# Interface chemistry of an antibody Fv designed against a PhnB-like domain-containing protein

The site on this PhnB-like domain-containing protein posed a mixed chemical problem. Its strands, short helical stretches and loop placed acidic and neutral polar groups beside aromatic and methionine side chains, so a binder had to cover nonpolar surface while replacing the hydrogen bonds that polar groups make with water.

Target sequence: MPVTLNPYLNFRGTAREALEFYHAIFGGTLNISTFADFQASESPADADLVMHGQIDGADGLTIMAADVPAHMEYHGISGVSVSISGDDDAVIRGYWNGLSDGATVLQPLEVAPWGDAFGMLLDRFGASWLVNISGTAA

Starting Fv: VH: QVQLVQSGAEVKKPGASVKVSCKASGYNFTNHGFTWVRQAPGQGLEWMGWIMPFNGYSNYAQRLQGRVTMTTDTSTSTAYMELRSLRSDDTAVYYCARPYPEVTDDEDQRRRPWGQGTLVTVSS VL: DIQMTQSPSSLSASVGDRVTITCRASQSIKDHLNWYQQKPGKAPKLLISAGTNLESGVPSRFSGSGSGTDFTLTISSLQPDDFATYYCQQSFLAPATFGQGTKLEIK

Here is the predicted structure of the unmutated complex.
Amino acid sequence: MPVTLNPYLNFRGTAREALEFYHAIFGGTLNISTFADFQASESPADADLVMHGQIDGADGLTIMAADVPAHMEYHGISGVSVSISGDDDAVIRGYWNGLSDGATVLQPLEVAPWGDAFGMLLDRFGASWLVNISGTAA
Amino acid sequence: QVQLVQSGAEVKKPGASVKVSCKASGYNFTNHGFTWVRQAPGQGLEWMGWIMPFNGYSNYAQRLQGRVTMTTDTSTSTAYMELRSLRSDDTAVYYCARPYPEVTDDEDQRRRPWGQGTLVTVSS
Amino acid sequence: DIQMTQSPSSLSASVGDRVTITCRASQSIKDHLNWYQQKPGKAPKLLISAGTNLESGVPSRFSGSGSGTDFTLTISSLQPDDFATYYCQQSFLAPATFGQGTKLEIK
Repeated sequence: MPVTLNPYLNFRGTAREALEFYHAIFGGTLNISTFADFQASESPADADLVMHGQIDGADGLTIMAADVPAHMEYHGISGVSVSISGDDDAVIRGYWNGLSDGATVLQPLEVAPWGDAFGMLLDRFGASWLVNISGTAA
Repeated sequence: QVQLVQSGAEVKKPGASVKVSCKASGYNFTNHGFTWVRQAPGQGLEWMGWIMPFNGYSNYAQRLQGRVTMTTDTSTSTAYMELRSLRSDDTAVYYCARPYPEVTDDEDQRRRPWGQGTLVTVSS
Repeated sequence: DIQMTQSPSSLSASVGDRVTITCRASQSIKDHLNWYQQKPGKAPKLLISAGTNLESGVPSRFSGSGSGTDFTLTISSLQPDDFATYYCQQSFLAPATFGQGTKLEIK
């Protein structure tokens, strides 16, 4: 198996909703397992929380996520952004438009001085995204 | 094919240890946890614990706490269960299982296989 | 620990019969209940997950119902291959305890 690298996003009880949201945007297959599914629930509050979830999307796009159990500290997602880059304007704009629903747009997706389209947003689940579309038209 | 294949039968004396292996194939080993279950001769099923390969987190049945260790080796796609300080009432068939349902249309990946079982006999 | 009580402990039936096996949890487990079939010398085989979800390759004559504390496994028309021991298991809270089993025998 080749080595892979992908984001693993942690949430406080919203991982299922986040994964379903991302799956609607990126497509592919969605796999969610709860603490109950693993027979690993240590309290009733954890049973339906996501122990591991994964999207295997097109072109090797992989996103993993989980819920932090209710008794553990959670400090949110900070200091990290998930970056989407490429030259397929229509596809990447589709991703941006989907991610923008309910988001805080930090930088609108617009042509930058260097010729690429660039945007930044904080999605409605608290994950940070950077999008860059390179192209010959700039 | 999603498969779990366990190590062979073992005969041990009281006070010894046993380490049962469970080799997985046909899926991404790190994405799925393992449950260990045992069955004494003529008896029902007893849940022993589970382990998640991705992060190594595990939990054990209280009556086995302190005597059992579950581990994984991702390089060989193998889960292990070690039971120490063996007693005669530890004689059982030991099973590993992938309890994890997949939300997918791929029927092979929806399977939740059990290993074939490993008989451990503890006799003085 | 959540106690799982199966009823009956054993059952005799004929090919073609409709069979029901019940499982009661000592507290609510929502829908987190599995049903297994085990034949002598074999590993258990998962039939039903999450109370009602039929596993891949399991004949449609098997069905599960119930939620909360009371669950039922039904075999709509018993076949020769169905004579086995059946176990329920809750997965709501570790330890993921099993019922004591129901032995289904040919009449």

All structures and binding changes were computed, and none was checked by experiment. Numbering is sequential along each chain, and binder residues are labelled VH or VL.

## Round 1: VH p.His32Phe + p.Tyr100Lys

With these edits, predicted affinity for the target improved over the starting design. VH His32 had grazed target Phe38, and phenylalanine lightly touched target Asn31 as well. VH Tyr100 had brushed target Asn31, Ser33 and Asp37, whereas lysine stayed near only the aspartate.

A positive charge may have suited that acidic neighbour, but such faint contacts did not clearly explain the gain. Both edits entered the running best.

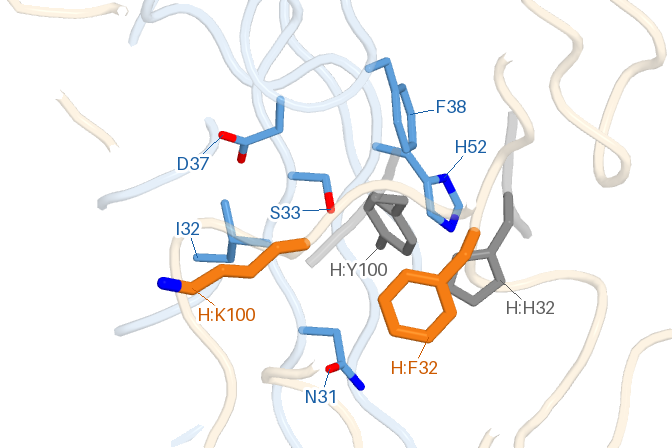
VH p.His32Phe + p.Tyr100Lys near target Asn31, Ser33, Asp37 and Phe38, with old side chains gray, new ones orange and target residues blue. Only one of the repeated predictions is pictured each time, with dashes for its possible hydrogen bonds; the text follows the consensus of the predictions, so the two can differ.

## Round 2: VH p.Glu102Lys + VL p.Phe92Met + VL p.Ala94Ser

Under these edits, modelled affinity went up. VH Glu102 had formed a salt bridge with target Arg16 but lay close to the like charge of target Asp37. Lysine paired with that aspartate instead and kept the backbone hydrogen bonds.

In CDR-L3, the hydroxyl of VL Ser94 added hydrogen bonds to the backbone of target Gln39 and Ser41. VL Met92 still rested on target Pro44 but no longer on Ala47. Relieved repulsion and the new hydroxyl were both plausible contributors, though neither was isolated. All three edits were carried forward.

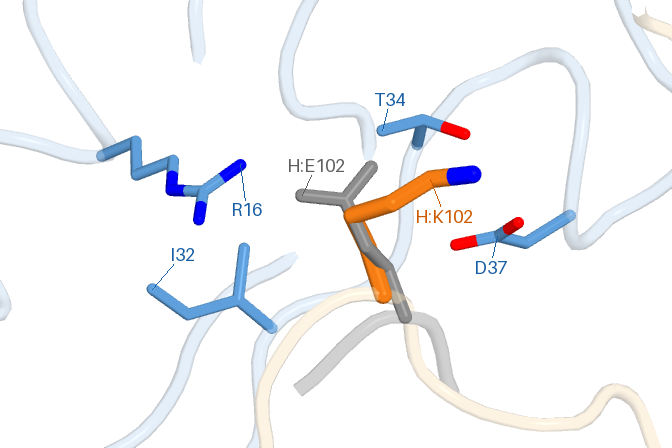
VH p.Glu102Lys with target Arg16, Ile32, Thr34 and Asp37.

## Round 3: VH p.Phe32Gln

As a result of this edit, much predicted affinity was lost. In the running best, VH Phe32 lay against target Asn31, while glutamine only skimmed that residue and target Phe38. VH Asn28 and VH Asn31 also lost their hydrogen bonds to target Asp56, suggesting that the ring had helped position CDR-H1. Phenylalanine was retained.

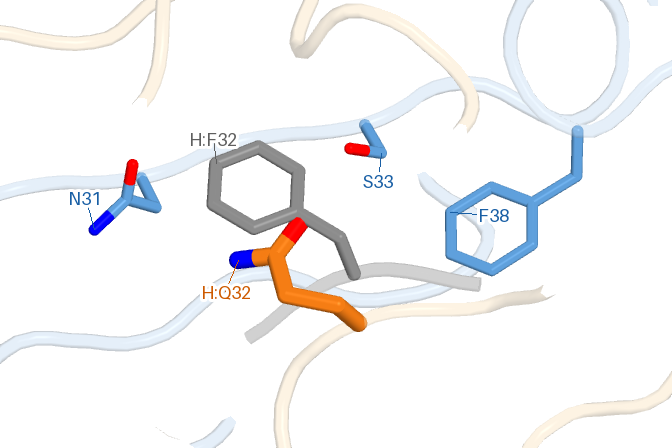
VH p.Phe32Gln with target Asn31, Ser33 and Phe38.

## Round 4: VH p.Asp105Thr

Computed affinity improved with this edit. VH Asp105, in CDR-H3, had hydrogen-bonded to target His23 and the backbone of target Leu30. Threonine gave up the histidine bond and contact with target Thr29, but kept the backbone bonds and its packing against target His23 and Leu30.

Elsewhere, VH Thr30 gained hydrogen bonds to target His52 and Gln54, and VH Asn31 gained one to target Asn31. A neutral, β-branched residue may have been cheaper than a carboxylate to bury beside a strand. This design became the running best.

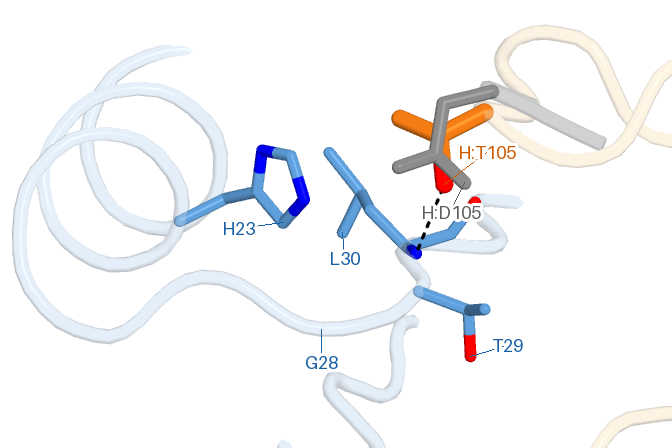
VH p.Asp105Thr with target His23, Gly28, Thr29 and Leu30.

## Round 5: VH p.Pro101Gly + p.Thr104Asp

Under this pair, predicted affinity went down sharply. Proline and glycine at VH 101 both made only glancing contact with target Asn31, Ile32 and Ser33. VH Thr104 had hydrogen-bonded to target Asn31, whereas aspartate found no stable partner. A looser CDR-H3, an unpaired charge or both could have been responsible. Neither edit was kept.

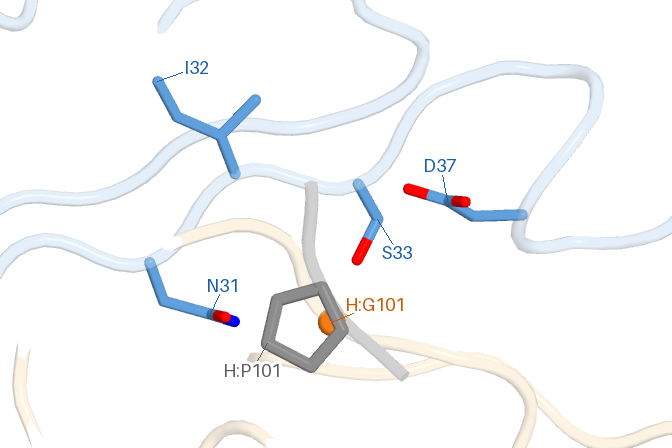
VH p.Pro101Gly with target Asn31, Ile32, Ser33 and Asp37.

## Round 6: VH p.Pro101Lys

This edit resulted in a large loss of modelled affinity. Lysine made more contact than proline had, lying against target Asn31 and hydrogen-bonding to target Ser33. However, VH Asn28 and VH Thr30 lost their bonds to target Asp56, His52 and Gln54, as they had in the glycine-containing variant. Proline probably served by restraining the loop, and it stayed.

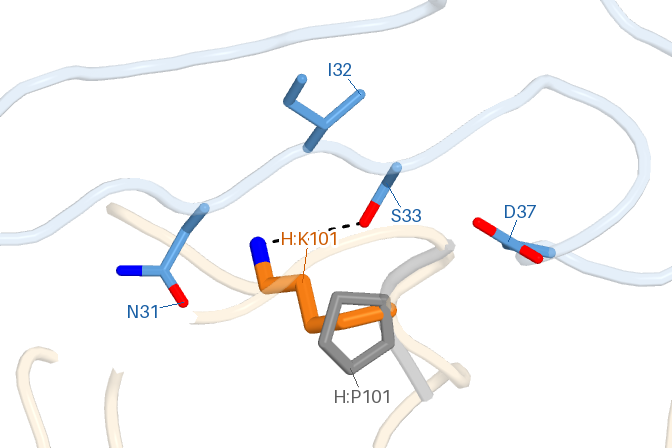
VH p.Pro101Lys with target Asn31, Ile32, Ser33 and Asp37.

## Round 7: VH p.Phe54Ile + p.Thr104Ser + p.Gln109Asp

Predicted affinity worsened greatly with this combination. VH Phe54 had covered target Tyr8, His52 and Met64, while isoleucine reached only the methionine. VH Ser104 preserved the hydrogen bond to target Asn31, and VH Asp109 added one where glutamine had scarcely made contact. The bonds from VH Asn28 and VH Thr30 again disappeared. The loss could not be assigned to one edit, and all were discarded.

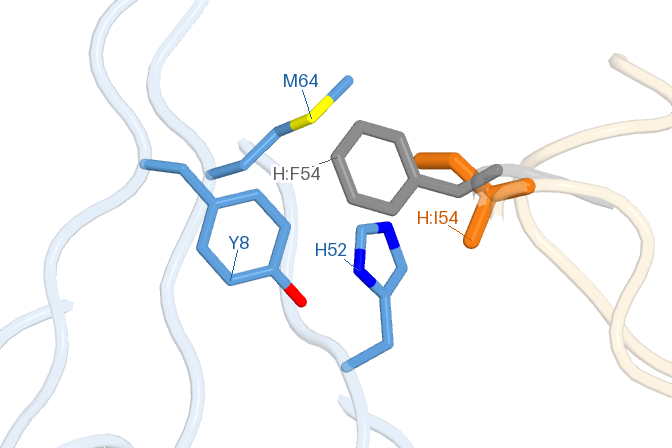
VH p.Phe54Ile with target Tyr8, His52 and Met64.

## Round 8: VH p.Thr30Glu + VL p.Ser94Pro

Under these edits, computed affinity fell steeply. VH Thr30 had bonded to target His52 and Gln54, but glutamate made no lasting contact. VL Pro94, lacking both a hydroxyl and a backbone NH, replaced serine's hydrogen bonds to target Gln39 and Ser41 with packing against the glutamine. Either loss of polar pairing could have mattered, and the running best was unchanged.

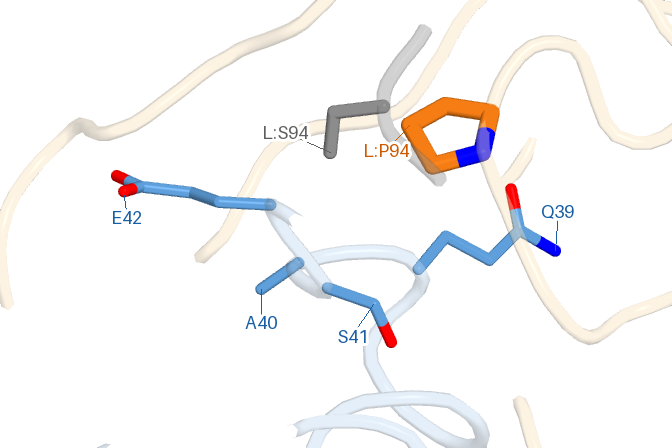
VL p.Ser94Pro with target Gln39, Ala40, Ser41 and Glu42.

## Round 9: VL p.Met92Leu

As a result of this edit, predicted affinity was neither appreciably gained nor lost. Like methionine, leucine sat against target Pro44 and bonded through its backbone to target Ser41. Either aliphatic side chain apparently sufficed, although VL His32 lost its packing against target Ala36 and Ala47. Methionine remained in the running best.

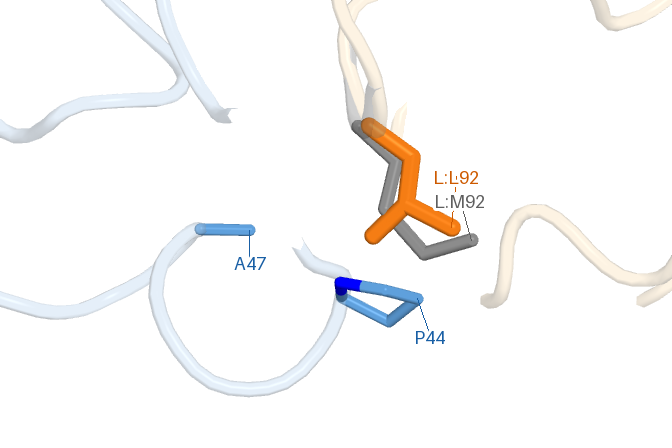
VL p.Met92Leu with target Pro44 and Ala47.

## Round 10: VH p.Gly33Val + p.Asn59Arg

Modelled affinity worsened with this pair. VH Val33 pressed against target Phe38, which glycine had hardly reached, and VH Arg59 turned a hydrogen bond with target Glu42 into a salt bridge. Against these gains, VH Thr30 lost its bonds to target His52 and Gln54, and VH Asn31 its bond to target Asn31. The added bulk may have displaced CDR-H1. Both edits were dropped.

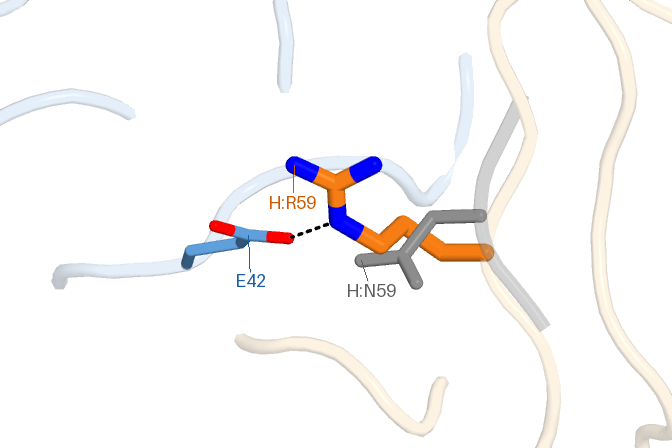
VH p.Asn59Arg with target Glu42.

## Round 11: VH p.Phe34Ile + VH p.Phe54Ile + VL p.Met92Leu

Under these edits, expected affinity went down. Neither residue at VH 34 steadily touched the target. VH Ile54 kept contact with target His52 and Met64 but not Tyr8, and VL Leu92 reproduced methionine's contacts. Hydrogen bonds from VH Asn28 and VH Thr30 were lost, possibly because the smaller VH Ile34 supported their loop less well. None of the edits was kept.

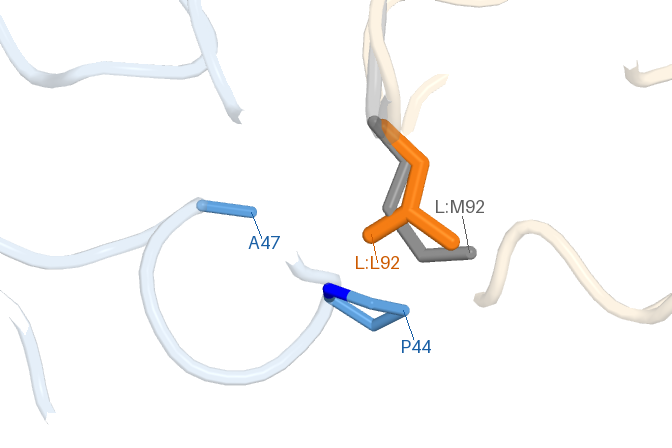
VL p.Met92Leu beside target Pro44 and Ala47.

## Round 12: VH p.Asn28Val + VL p.Ser94Lys

These edits resulted in a large predicted loss of affinity. VH Val28 could not make asparagine's hydrogen bond to target Asp56. VL Lys94 kept the main-chain bond to target Ser41 and gained a salt bridge with target Glu42, but lost the bonds made by serine's hydroxyl. The new charge pair apparently did not offset the losses, and the running best stood.

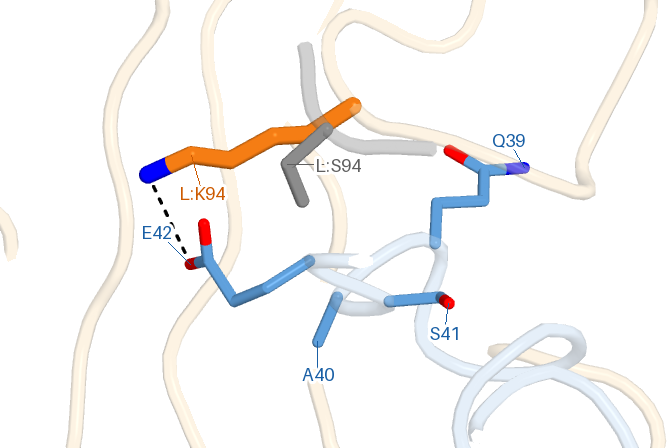
VL p.Ser94Lys with target Gln39, Ala40, Ser41 and Glu42.

## Round 13: VH p.Phe54Ile

Computed affinity was roughly maintained with this edit. Isoleucine lost phenylalanine's contact with target Tyr8 but still covered target His52 and Met64, and the CDR-H1 hydrogen bonds survived. The ring therefore seemed dispensable, which pointed to the accompanying edits, or their combination with this one, in rounds 7 and 11. The running best kept phenylalanine.

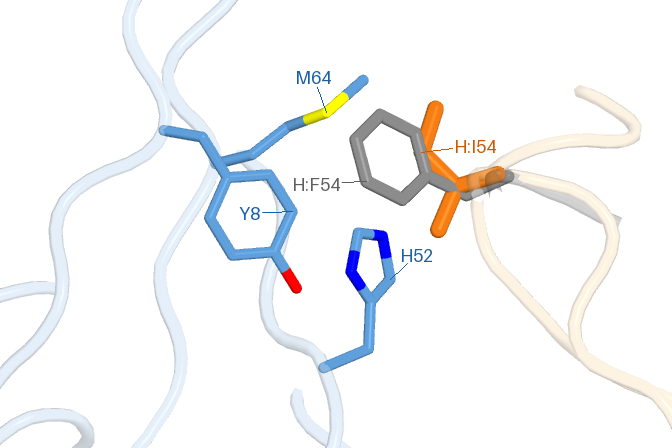
VH p.Phe54Ile beside target Tyr8, His52 and Met64.

## Round 14: VH p.Pro99Phe

Under this edit, predicted affinity dropped sharply. VH Pro99 had rested on target Asp37, and phenylalanine extended that contact to target Phe38 and Gln39. Yet VH Asn28 and VH Thr30 lost their hydrogen bonds once more. The larger ring, or the loss of proline's rigidity, may have changed how the Fv was seated. The edit was not kept.

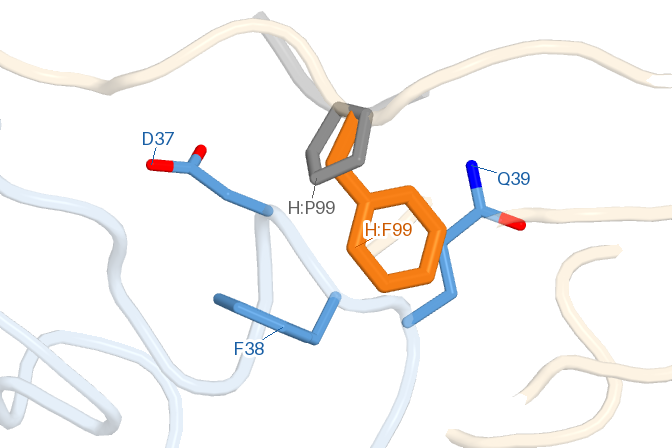
VH p.Pro99Phe with target Asp37, Phe38 and Gln39.

## Final design: VH p.His32Phe + p.Tyr100Lys + p.Glu102Lys + p.Asp105Thr; VL p.Phe92Met + p.Ala94Ser

The round 4 design was the best overall. Its interface was modelled with confidence, and its predicted binding was far better than that of the starting Fv.

Final Fv: VH: QVQLVQSGAEVKKPGASVKVSCKASGYNFTNFGFTWVRQAPGQGLEWMGWIMPFNGYSNYAQRLQGRVTMTTDTSTSTAYMELRSLRSDDTAVYYCARPKPKVTTDEDQRRRPWGQGTLVTVSS VL: DIQMTQSPSSLSASVGDRVTITCRASQSIKDHLNWYQQKPGKAPKLLISAGTNLESGVPSRFSGSGSGTDFTLTISSLQPDDFATYYCQQSMLSPATFGQGTKLEIK

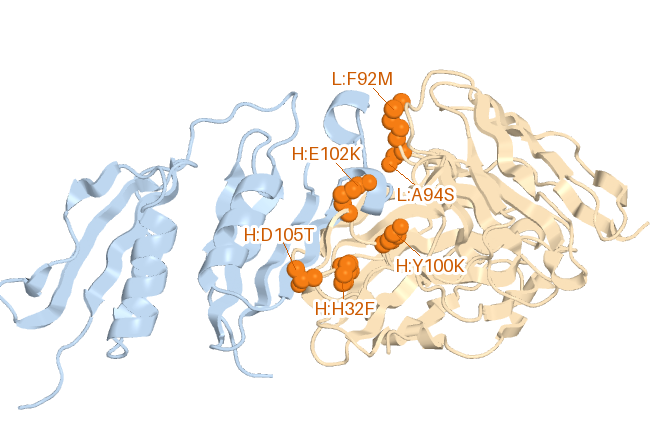
The final complex, with the target pale blue, the binder pale orange and side chains that differ from the start as orange spheres.

## What the predictions favored

In CDR-H3, the predictions favored backbone pairing with target Leu30 and Ile32, neutral threonine at VH 105, and prolines at VH 99 and 101. Lysines at VH 100 and 102 appeared to suit target Asp37, although each arrived with other edits.

In CDR-H1, they favored phenylalanine at VH 32 and small, neutral polar residues at VH 28, 30 and 31, facing target Asn31, His52, Gln54 and Asp56. Every design with weaker predicted binding lost part of this hydrogen-bond network.

The target loop at Gln39 to Ser41 seemed best matched by a small hydroxyl side chain at VL 94, though that position was never varied alone. VH 54 and VL 92 each tolerated another hydrophobic residue.

The predictions argued against replacing the CDR-H3 prolines, and against adding bulk or a salt bridge at the expense of existing hydrogen bonds.